# Side-chain replacements in a nanobody against a YdeI/OmpD-associated family protein

Target, a YdeI/OmpD-associated family protein or one domain of it: MSQDSRVREFIVEPQELLDALRVARAQSYWLDSSATYRHSIISWIEKTKRRGAKMKRIESVVEHCVRGEQIPSHRSS

Starting nanobody (VHH): QVQLQESGGGLVQAGGSLRLSCAASGQITSIDIAGWFRQAPGKEREFVALIFSSIGSTYYADSVQGRFTISRDNAETTVYLQMNSLKPEDTAVYYCAAVVVNSPNPPEYYGYWGQGTQVTVSS

Here is the predicted structure of the unmutated complex.
């Protein structure tokens, strides 16, 4: 599914990620990131079904956002 | 249902210490991501400290590094900000924010903000 504006309504962040970004006030960094990066990150978060592992991924994403950095394994996406 | 309540604010002289508390109440199991932010009059709300409990890390604004410590109690329902070596520049309303785990089945994560507590540091 393409992430461009014509089809963006089919690609949504997990609610847990949105809430974590809001709490950390890191939404602007996340929204300024490329659609490719955001899609890669969302896919990575959603690949695990275990609750604890999912939260670790979400926390890592948000921690990098507050530092103004991308997660290294997703930097070129 | 869930509420975050800050406490521990007040008037203190420069060089003093305060400990802020942020208690989550209602139907919650624990606090996960938590943080403190502050807003001085006429300024934008600024980041102070974050704790990422699942990955075990903390992050601080440069202006408070070494003076402030964020922590979470063993029951995982209260977050603290220990503020040492306070300066007049630290005067602000301090707000806590947290991602909490509620207890419905299945468990869910929600973000909340408190109403703030005033910290005033006199010179």
């Amino acid at each position: 599914m393409s992430q461009d504006s014509r089809v963006r309504e089919f690609i949504v962040e997990p609610q847990e990620l949105l809430d974590a970004l809001r709490v950390a006030r890191a939404q602007s960094y996340w929204l300024d990131s490329s659609a490719t990066y955001r899609h890669s990150i969302i896919s990575w978060i959603e690949k695990t079904k275990r609750r604890g592992a999912k939260m670790k991924r979400i926390e890592s994403v948000v921690e990098h956002c507050v530092r103004g950095e991308q997660i290294p394994s997703h930097r070129s996406s | 249902q869930v509420q975050l309540q800050e406490s521990g604010g007040g008037l203190v002289q420069a060089g003093g210490s305060l400990r802020l508390s942020c208690a989550a109440s209602g139907q919650i199991t624990s606090i996960d991501i938590a943080g403190w932010f502050r807003q001085a009059p006429g300024k934008e709300r600024e980041f102070v400290a974050l704790i990422f409990s699942s990955i075990g890390s903390t992050y601080y604004a440069d202006s408070v590094q070494g003076r402030f410590t964020i922590s979470r109690d063993n029951a995982e329902t209260t977050v603290y900000l220990q503020m040492n070596s306070l300066k007049p520049e630290d005067t602000a309303v301090y707000y806590c924010a947290a991602v909490v785990v509620n207890s419905p089945n299945p468990p869910e994560y929600y973000g909340y903000w408190g109403q703030g507590t005033q910290v005033t540091v006199s010179s």

The site was mostly helical. On the target, A20, V23, A24, V62 and V66 offered nonpolar surface, bordered by acidic D19, E59 and E63 and basic R25, R51, K56 and R67. The nanobody met it with all three CDR loops and part of its framework. Residues are numbered sequentially along each chain, not by an antibody scheme.

All structures and binding effects here were computed, and no design was made or assayed. Each trial placed replacements in the incumbent, the best nanobody up to that point, and was compared with it.

## Trial 1

The replacements were I to V at position 28, D to S at 32, E to I at 108 and G to K at 111. Predicted binding was stronger, and this variant became the incumbent.

In CDR1, D32 had sat close to the like charge of target E59, whereas S32 hydrogen-bonded to it, plausibly turning repulsion into attraction. In CDR3, K111 gave up glycine's backbone hydrogen bond to target D19 but lay against D19, R22 and V23, despite sharing R22's charge. Positions 28 and 108 had no steady contact before or after. Binder Y59 also gained a hydrogen bond to target E63. No single replacement could be credited.

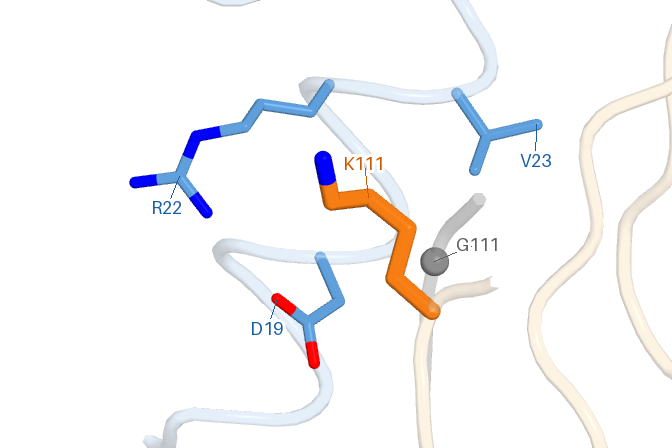
G to K at position 111, with the old residue gray, the new one orange and target D19, R22 and V23 blue. In every panel, a dashed line is a polar contact in that particular model; a bond that most other predictions lack is treated as absent in the text.

## Trial 2

This trial combined F to I at position 52, S to A at 54, S to N at 57 and Y to L at 109. The variant scored far below the incumbent and was set aside.

I52 retained phenylalanine's partners, target E59, V62 and E63, and N57 added a hydrogen bond to E63. However, A54 lacked a hydroxyl and no longer bonded to E59, and neighboring S53 and I55 lost their backbone bonds to it too. L109 dropped tyrosine's contacts with target E16 and M55. CDR2's loosened hold on E59 was a likely contributor.

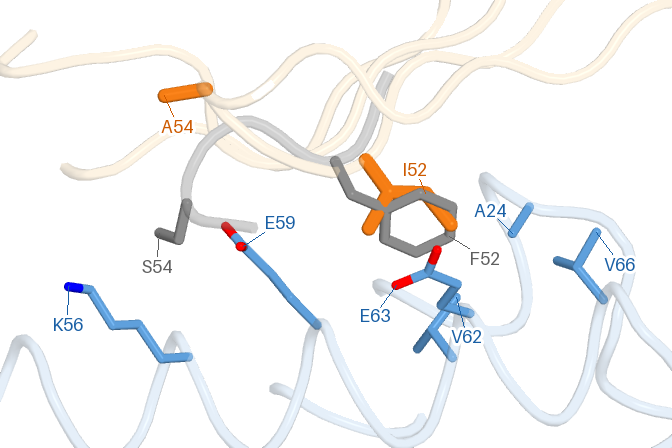
F to I at position 52 and S to A at 54, with target K56, E59, V62 and E63.

## Trial 3

With T to V at position 29 and L to S at 50, the nanobody was expected to be a much weaker binder, and the incumbent stayed.

No reliable bound arrangement emerged. T29 had made no lasting contact, but L50 in CDR2 had covered target V23 and A24. Serine, small and polar, would cover that patch poorly, making it the likelier cause.

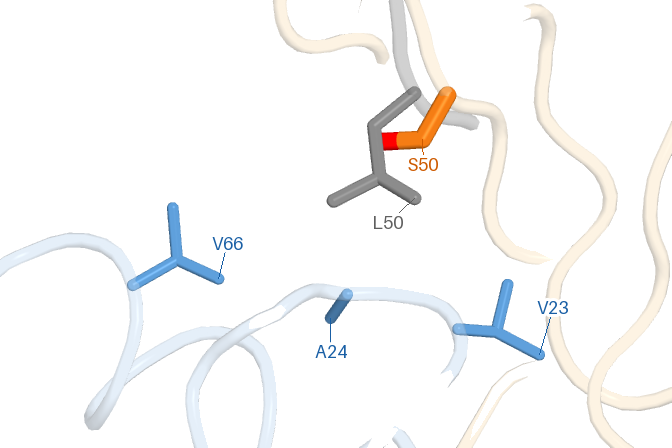
L to S at position 50, overlaid on the incumbent's pose near target V23, A24 and V66.

## Trial 4

The replacements were I to V at position 33, L to A at 50, Y to G at 109 and Y to W at 110. The variant came out far behind in the prediction and was dropped.

It could not be placed with confidence. I33 and L50 had together covered target A20, V23 and A24, and shortening both may have hollowed out the nonpolar contact. Glycine also removed the ring that had met target E16 and M55, while Y110 had only grazed D19.

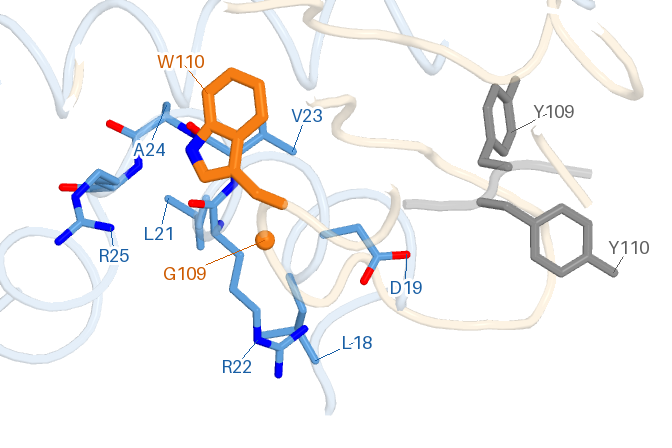
Y to G at position 109 and Y to W at 110, superposed on the incumbent's pose near target D19, R22 and V23.

## Trial 5

Here I to S at position 55 accompanied V to I at 101. The variant scored above the incumbent and took its place.

I55 in CDR2 had rested against target K56, E59 and E63, with a backbone bond to E59. S55 exchanged these contacts for a hydrogen bond to E63. Binder S57 also gained a bond to E63, and Y59 one to target R67. A hydroxyl probably suited this charged surface better than a hydrocarbon did. Position 101 stayed clear of the target, although an indirect effect was possible.

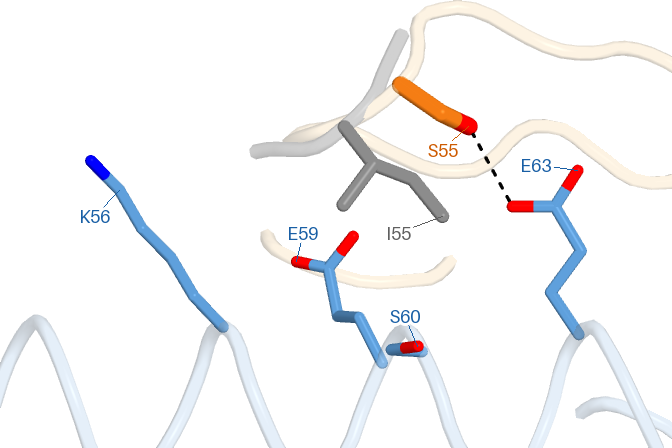
I to S at position 55, with target K56, E59 and E63.

## Trial 6

The trial introduced S to A at position 53, S to K at 54, Y to T at 109 and K to H at 111. Predicted binding was much weaker, and none was kept.

The bound pose was uncertain. By now Y109 and K111 had no steady target contact, whereas S53 and S54 both bonded to target E59. Lysine might seem a good partner for glutamate, but its long chain may not reproduce serine's short-range bond.

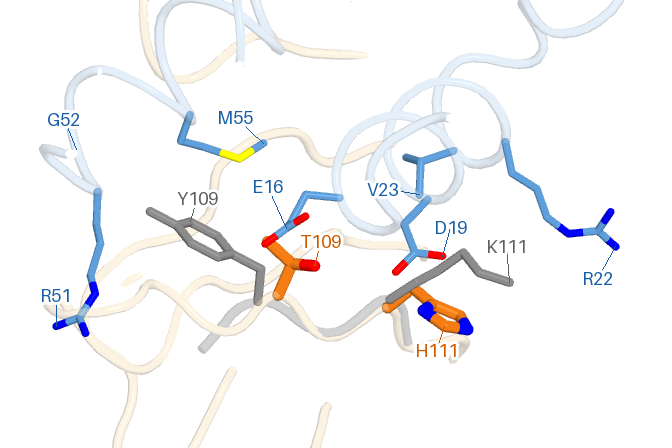
K to H at position 111 and Y to T at 109, laid onto the incumbent's pose near target E16, D19, R22 and M55.

## Trial 7

Pairing Y to W at position 59 with A to R at 97 left the variant far behind in the prediction, so the incumbent stood.

W59 still lay against target V66 and R67 but lacked tyrosine's hydrogen bonds to E63 and R67. R97, replacing an alanine that had just brushed target V23, reached V23 and R22, bringing positive charges together. Either replacement could have been costly, and a new salt bridge from binder K111 to target D19 did not compensate.

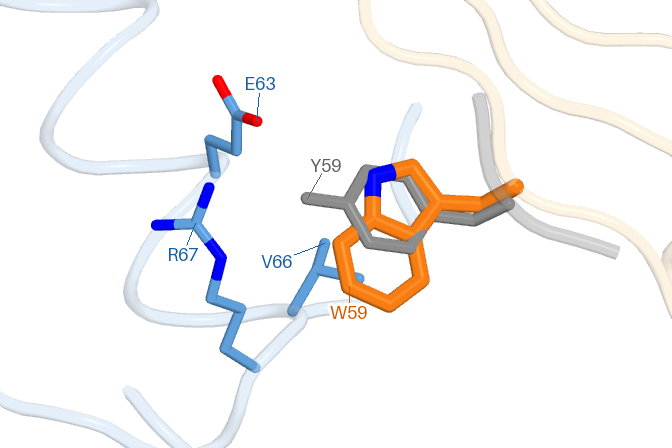
Y to W at position 59, with target E63, V66 and R67.

## Trial 8

The replacements were L to H at position 50, S to L at 57, and Y to H at both 59 and 109. This variant was expected to be a far weaker binder and was not retained.

No dependable complex was obtained. Histidine put a polar ring where leucine had met target V23 and A24, and the hydroxyls of S57 and Y59, both bonded to target E63, were gone. Several parts of the CDR2 contact were probably disturbed together.

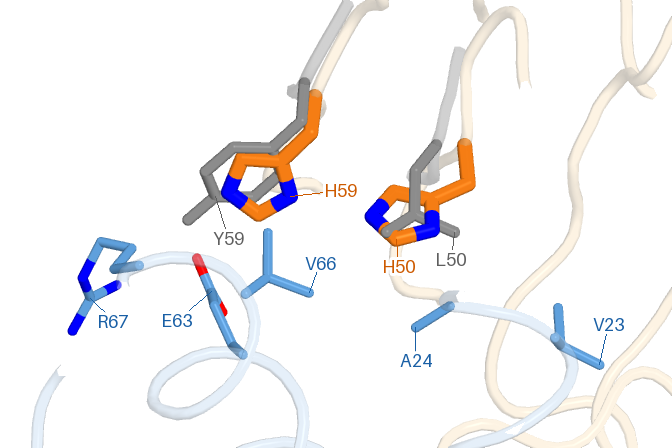
Y to H at position 59 and L to H at 50, overlaid on the incumbent's pose with target V23, A24, E63 and R67.

## Trial 9

This variant carried S to D at position 32, L to M at 50, S to R at 54 and Y to N at 59. It scored well below the incumbent and was discarded.

Its placement was unresolved. D32 restored a negative charge at a position facing target E59, R54 removed a hydroxyl bonded to that glutamate, and N59 was probably too short to span target E63, V66 and R67. M50 preserved nonpolar character, but its effect could not be separated.

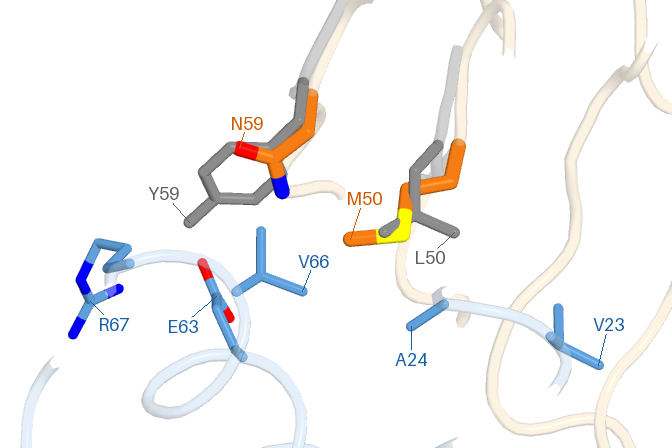
Y to N at position 59 and L to M at 50, superposed on the incumbent's pose with target V23, A24, V66 and R67.

## Trial 10

The replacements were I to V at position 33, F to W at 52, S to L at 55 and A to G at 98. Predicted binding fell sharply, leaving the incumbent unchanged.

The variant had no trustworthy pose. I33 and F52 had both contacted target E59 and V62, so shrinking one and enlarging the other may have spoiled the fit. L55 could not supply serine's hydroxyl to target E63. A98 had been only marginally near V23.

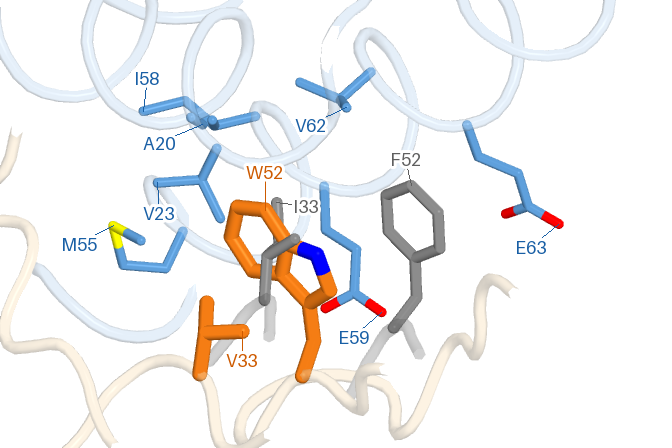
F to W at position 52 and I to V at 33, with target A20, E59, V62 and E63.

## Trial 11

With S to K at position 54 and P to T at 107, the variant came out far behind in the prediction and was dropped.

The binding mode was uncertain. P107 had only skimmed target R51, though it may have shaped CDR3. S54 had bonded to target E59 through both backbone and side chain. Every variant lacking this serine fared much worse, suggesting that a small hydroxyl mattered more than opposite charge, but it was never replaced alone.

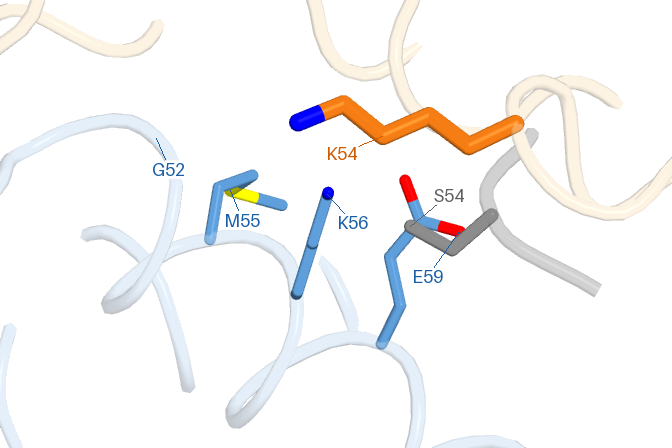
S to K at position 54, laid onto the incumbent's pose near target M55, K56 and E59.

## Trial 12

The trial combined G to D at position 35, F to R at 52, A to G at 98 and P to S at 107. A much weaker binder was predicted, and the incumbent remained.

No convincing pose was found. R52 replaced the ring covering target V62 with a flexible, charged chain, while D35 placed an acid near nonpolar target V23. Either could carry a cost for shedding water. Positions 98 and 107 had made only slight contact.

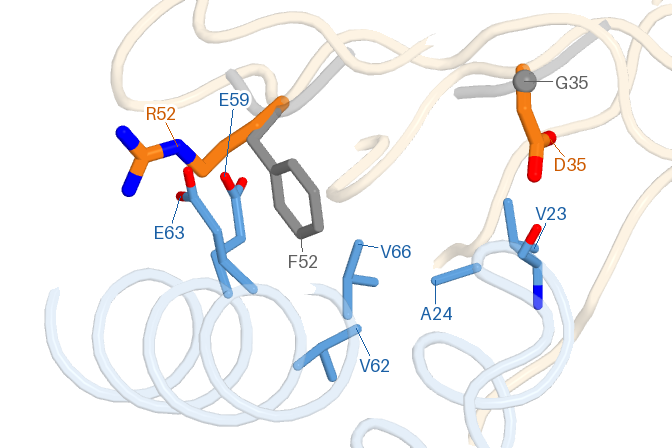
F to R at position 52 and G to D at 35, overlaid on the incumbent's pose with target V23, E59, V62 and E63.

## Trial 13

The replacements were S to H at position 57 and Y to H at 59. Predicted binding was weaker, and neither was kept.

H57 preserved the hydrogen bond to target E63 and added close contact with it. H59 touched only V66, losing tyrosine's bonds and contacts with target E63 and R67. This pointed to position 59, where histidine apparently lacked the reach of tyrosine's hydroxyl.

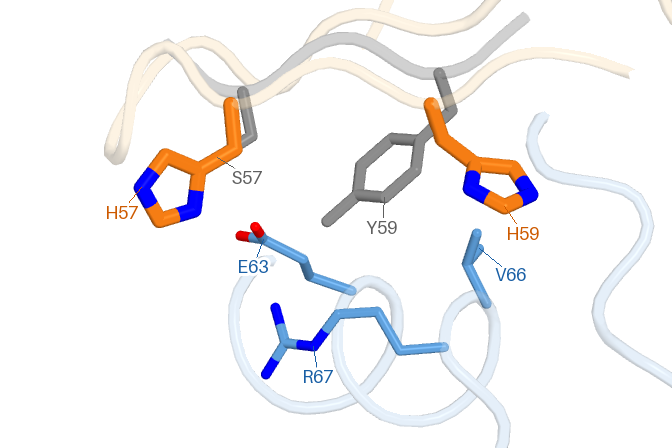
Y to H at position 59 and S to H at 57, with target E63, V66 and R67.

## Trial 14

This variant had I to K at position 33, S to R at 53, A to L at 97 and A to W at 98. It scored far below the incumbent and was set aside.

It could not be positioned reliably. K33 brought charge to a position that had contacted nonpolar target A20 and V62, and R53 may have disturbed the backbone bond to E59. L97 and W98 added bulk near target V23, possibly crowding the interface.

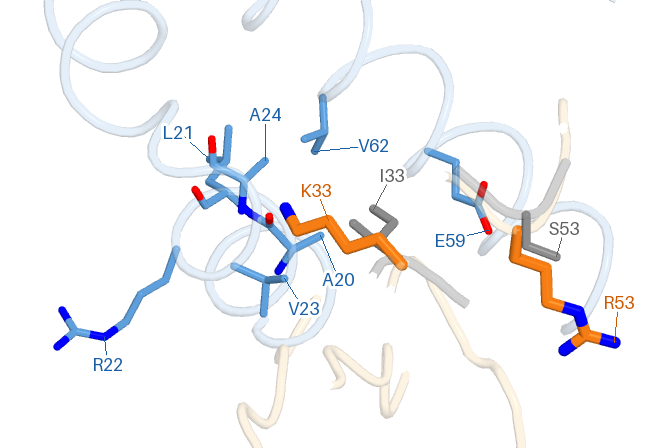
I to K at position 33 and S to R at 53, superposed on the incumbent's pose with target A20, V23, E59 and V62.

## Trial 15

The replacements were G to A at position 35, L to A at 50, S to D at 53 and N to R at 105. The variant came out behind in the prediction and was not carried forward.

A50 lost leucine's contacts with target V23 and A24, although binder A35, I33 and F37 now met V23, perhaps partly compensating. D53 kept the backbone bond to target E59 but set a like charge beside it. R105 lost a faint contact with target R51. Lost packing and repulsion were both plausible causes.

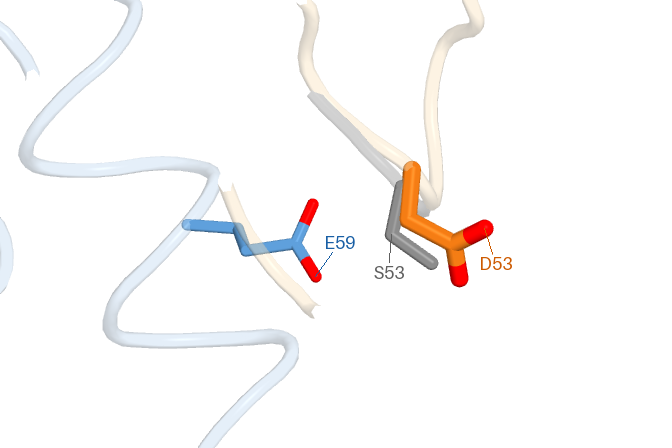
S to D at position 53, with target E59.

## Trial 16

After F to D at position 52 and P to E at 106, predicted binding was far weaker, and the incumbent was retained.

The complex was poorly defined. Aspartate removed the ring from target V62 and put negative charge at a position flanked by E59 and E63. That seemed a likelier cause than replacing P106, which had scarcely reached target R51.

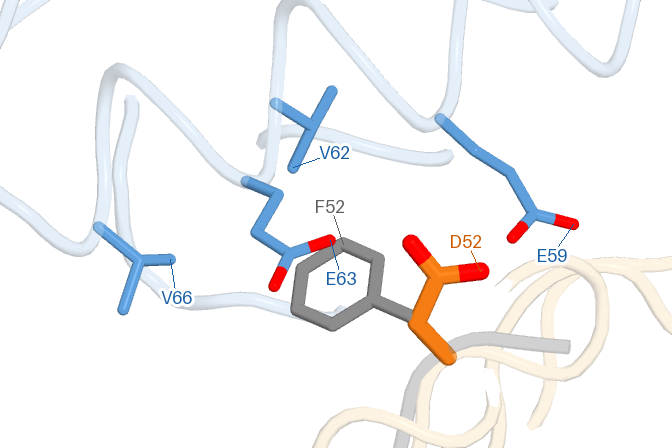
F to D at position 52, laid onto the incumbent's pose with target E59, V62 and E63.

## Trial 17

The replacements were A to S at position 34, A to E at 97, N to S at 105 and P to H at 106. The variant scored about level with the incumbent, which stayed.

E97 formed a salt bridge with target R25, while binder L50 lost contact with V23, and these effects may have cancelled. S34 remained marginal to target V23, as did S105 and H106 to R51.

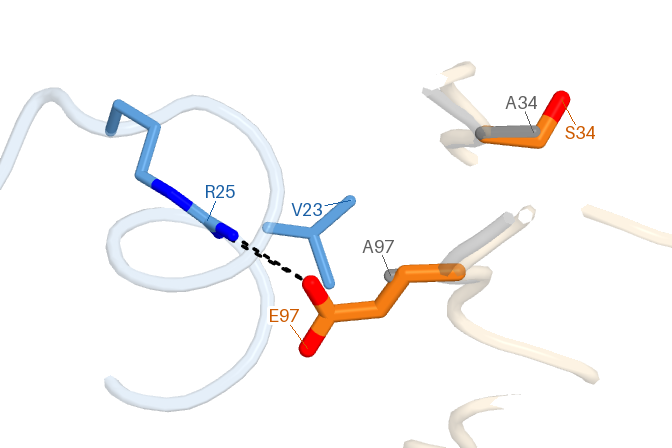
A to E at position 97 and A to S at 34, with target V23 and R25.

## The resulting design

The best design came from trial 5 and carried V28, S32, S55, I101, I108 and K111. It was expected to be a stronger binder than the starting nanobody, with moderate confidence in its modelled interface.

Final sequence: QVQLQESGGGLVQAGGSLRLSCAASGQVTSISIAGWFRQAPGKEREFVALIFSSSGSTYYADSVQGRFTISRDNAETTVYLQMNSLKPEDTAVYYCAAVVINSPNPPIYYKYWGQGTQVTVSS

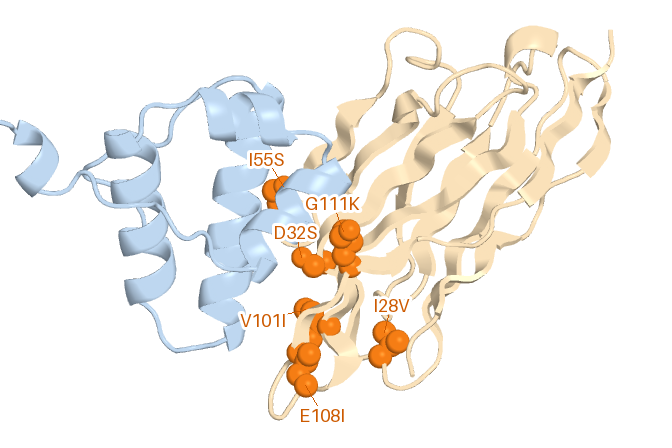
The whole final complex, with the target pale blue, the binder pale orange and side chains differing from the start as orange spheres.

## What the predictions favored

The predictions favored a nonpolar center edged with hydroxyls. Binder I33, L50 and V99 covered the target patch of A20, V23 and A24, F52 lay on V62 between the glutamates, and framework F37 met R25. Small, neutral hydrogen-bonding residues suited the acidic edge: S32, S53 and S54 for target E59, and S55 and S57 for E63. At binder position 59, tyrosine was the only residue tried that both lay against V66 and bonded to E63 and R67.

Because replacements always came in groups, these preferences remained inferences. The predictions argued against acids near target E59, long basic residues at binder positions 53 and 54, charge at 33 or 52, smaller or polar residues at 50, and loss of the tyrosine at 59. Positions 34, 105 and 106 appeared more tolerant, and an added salt bridge did not guarantee stronger predicted binding.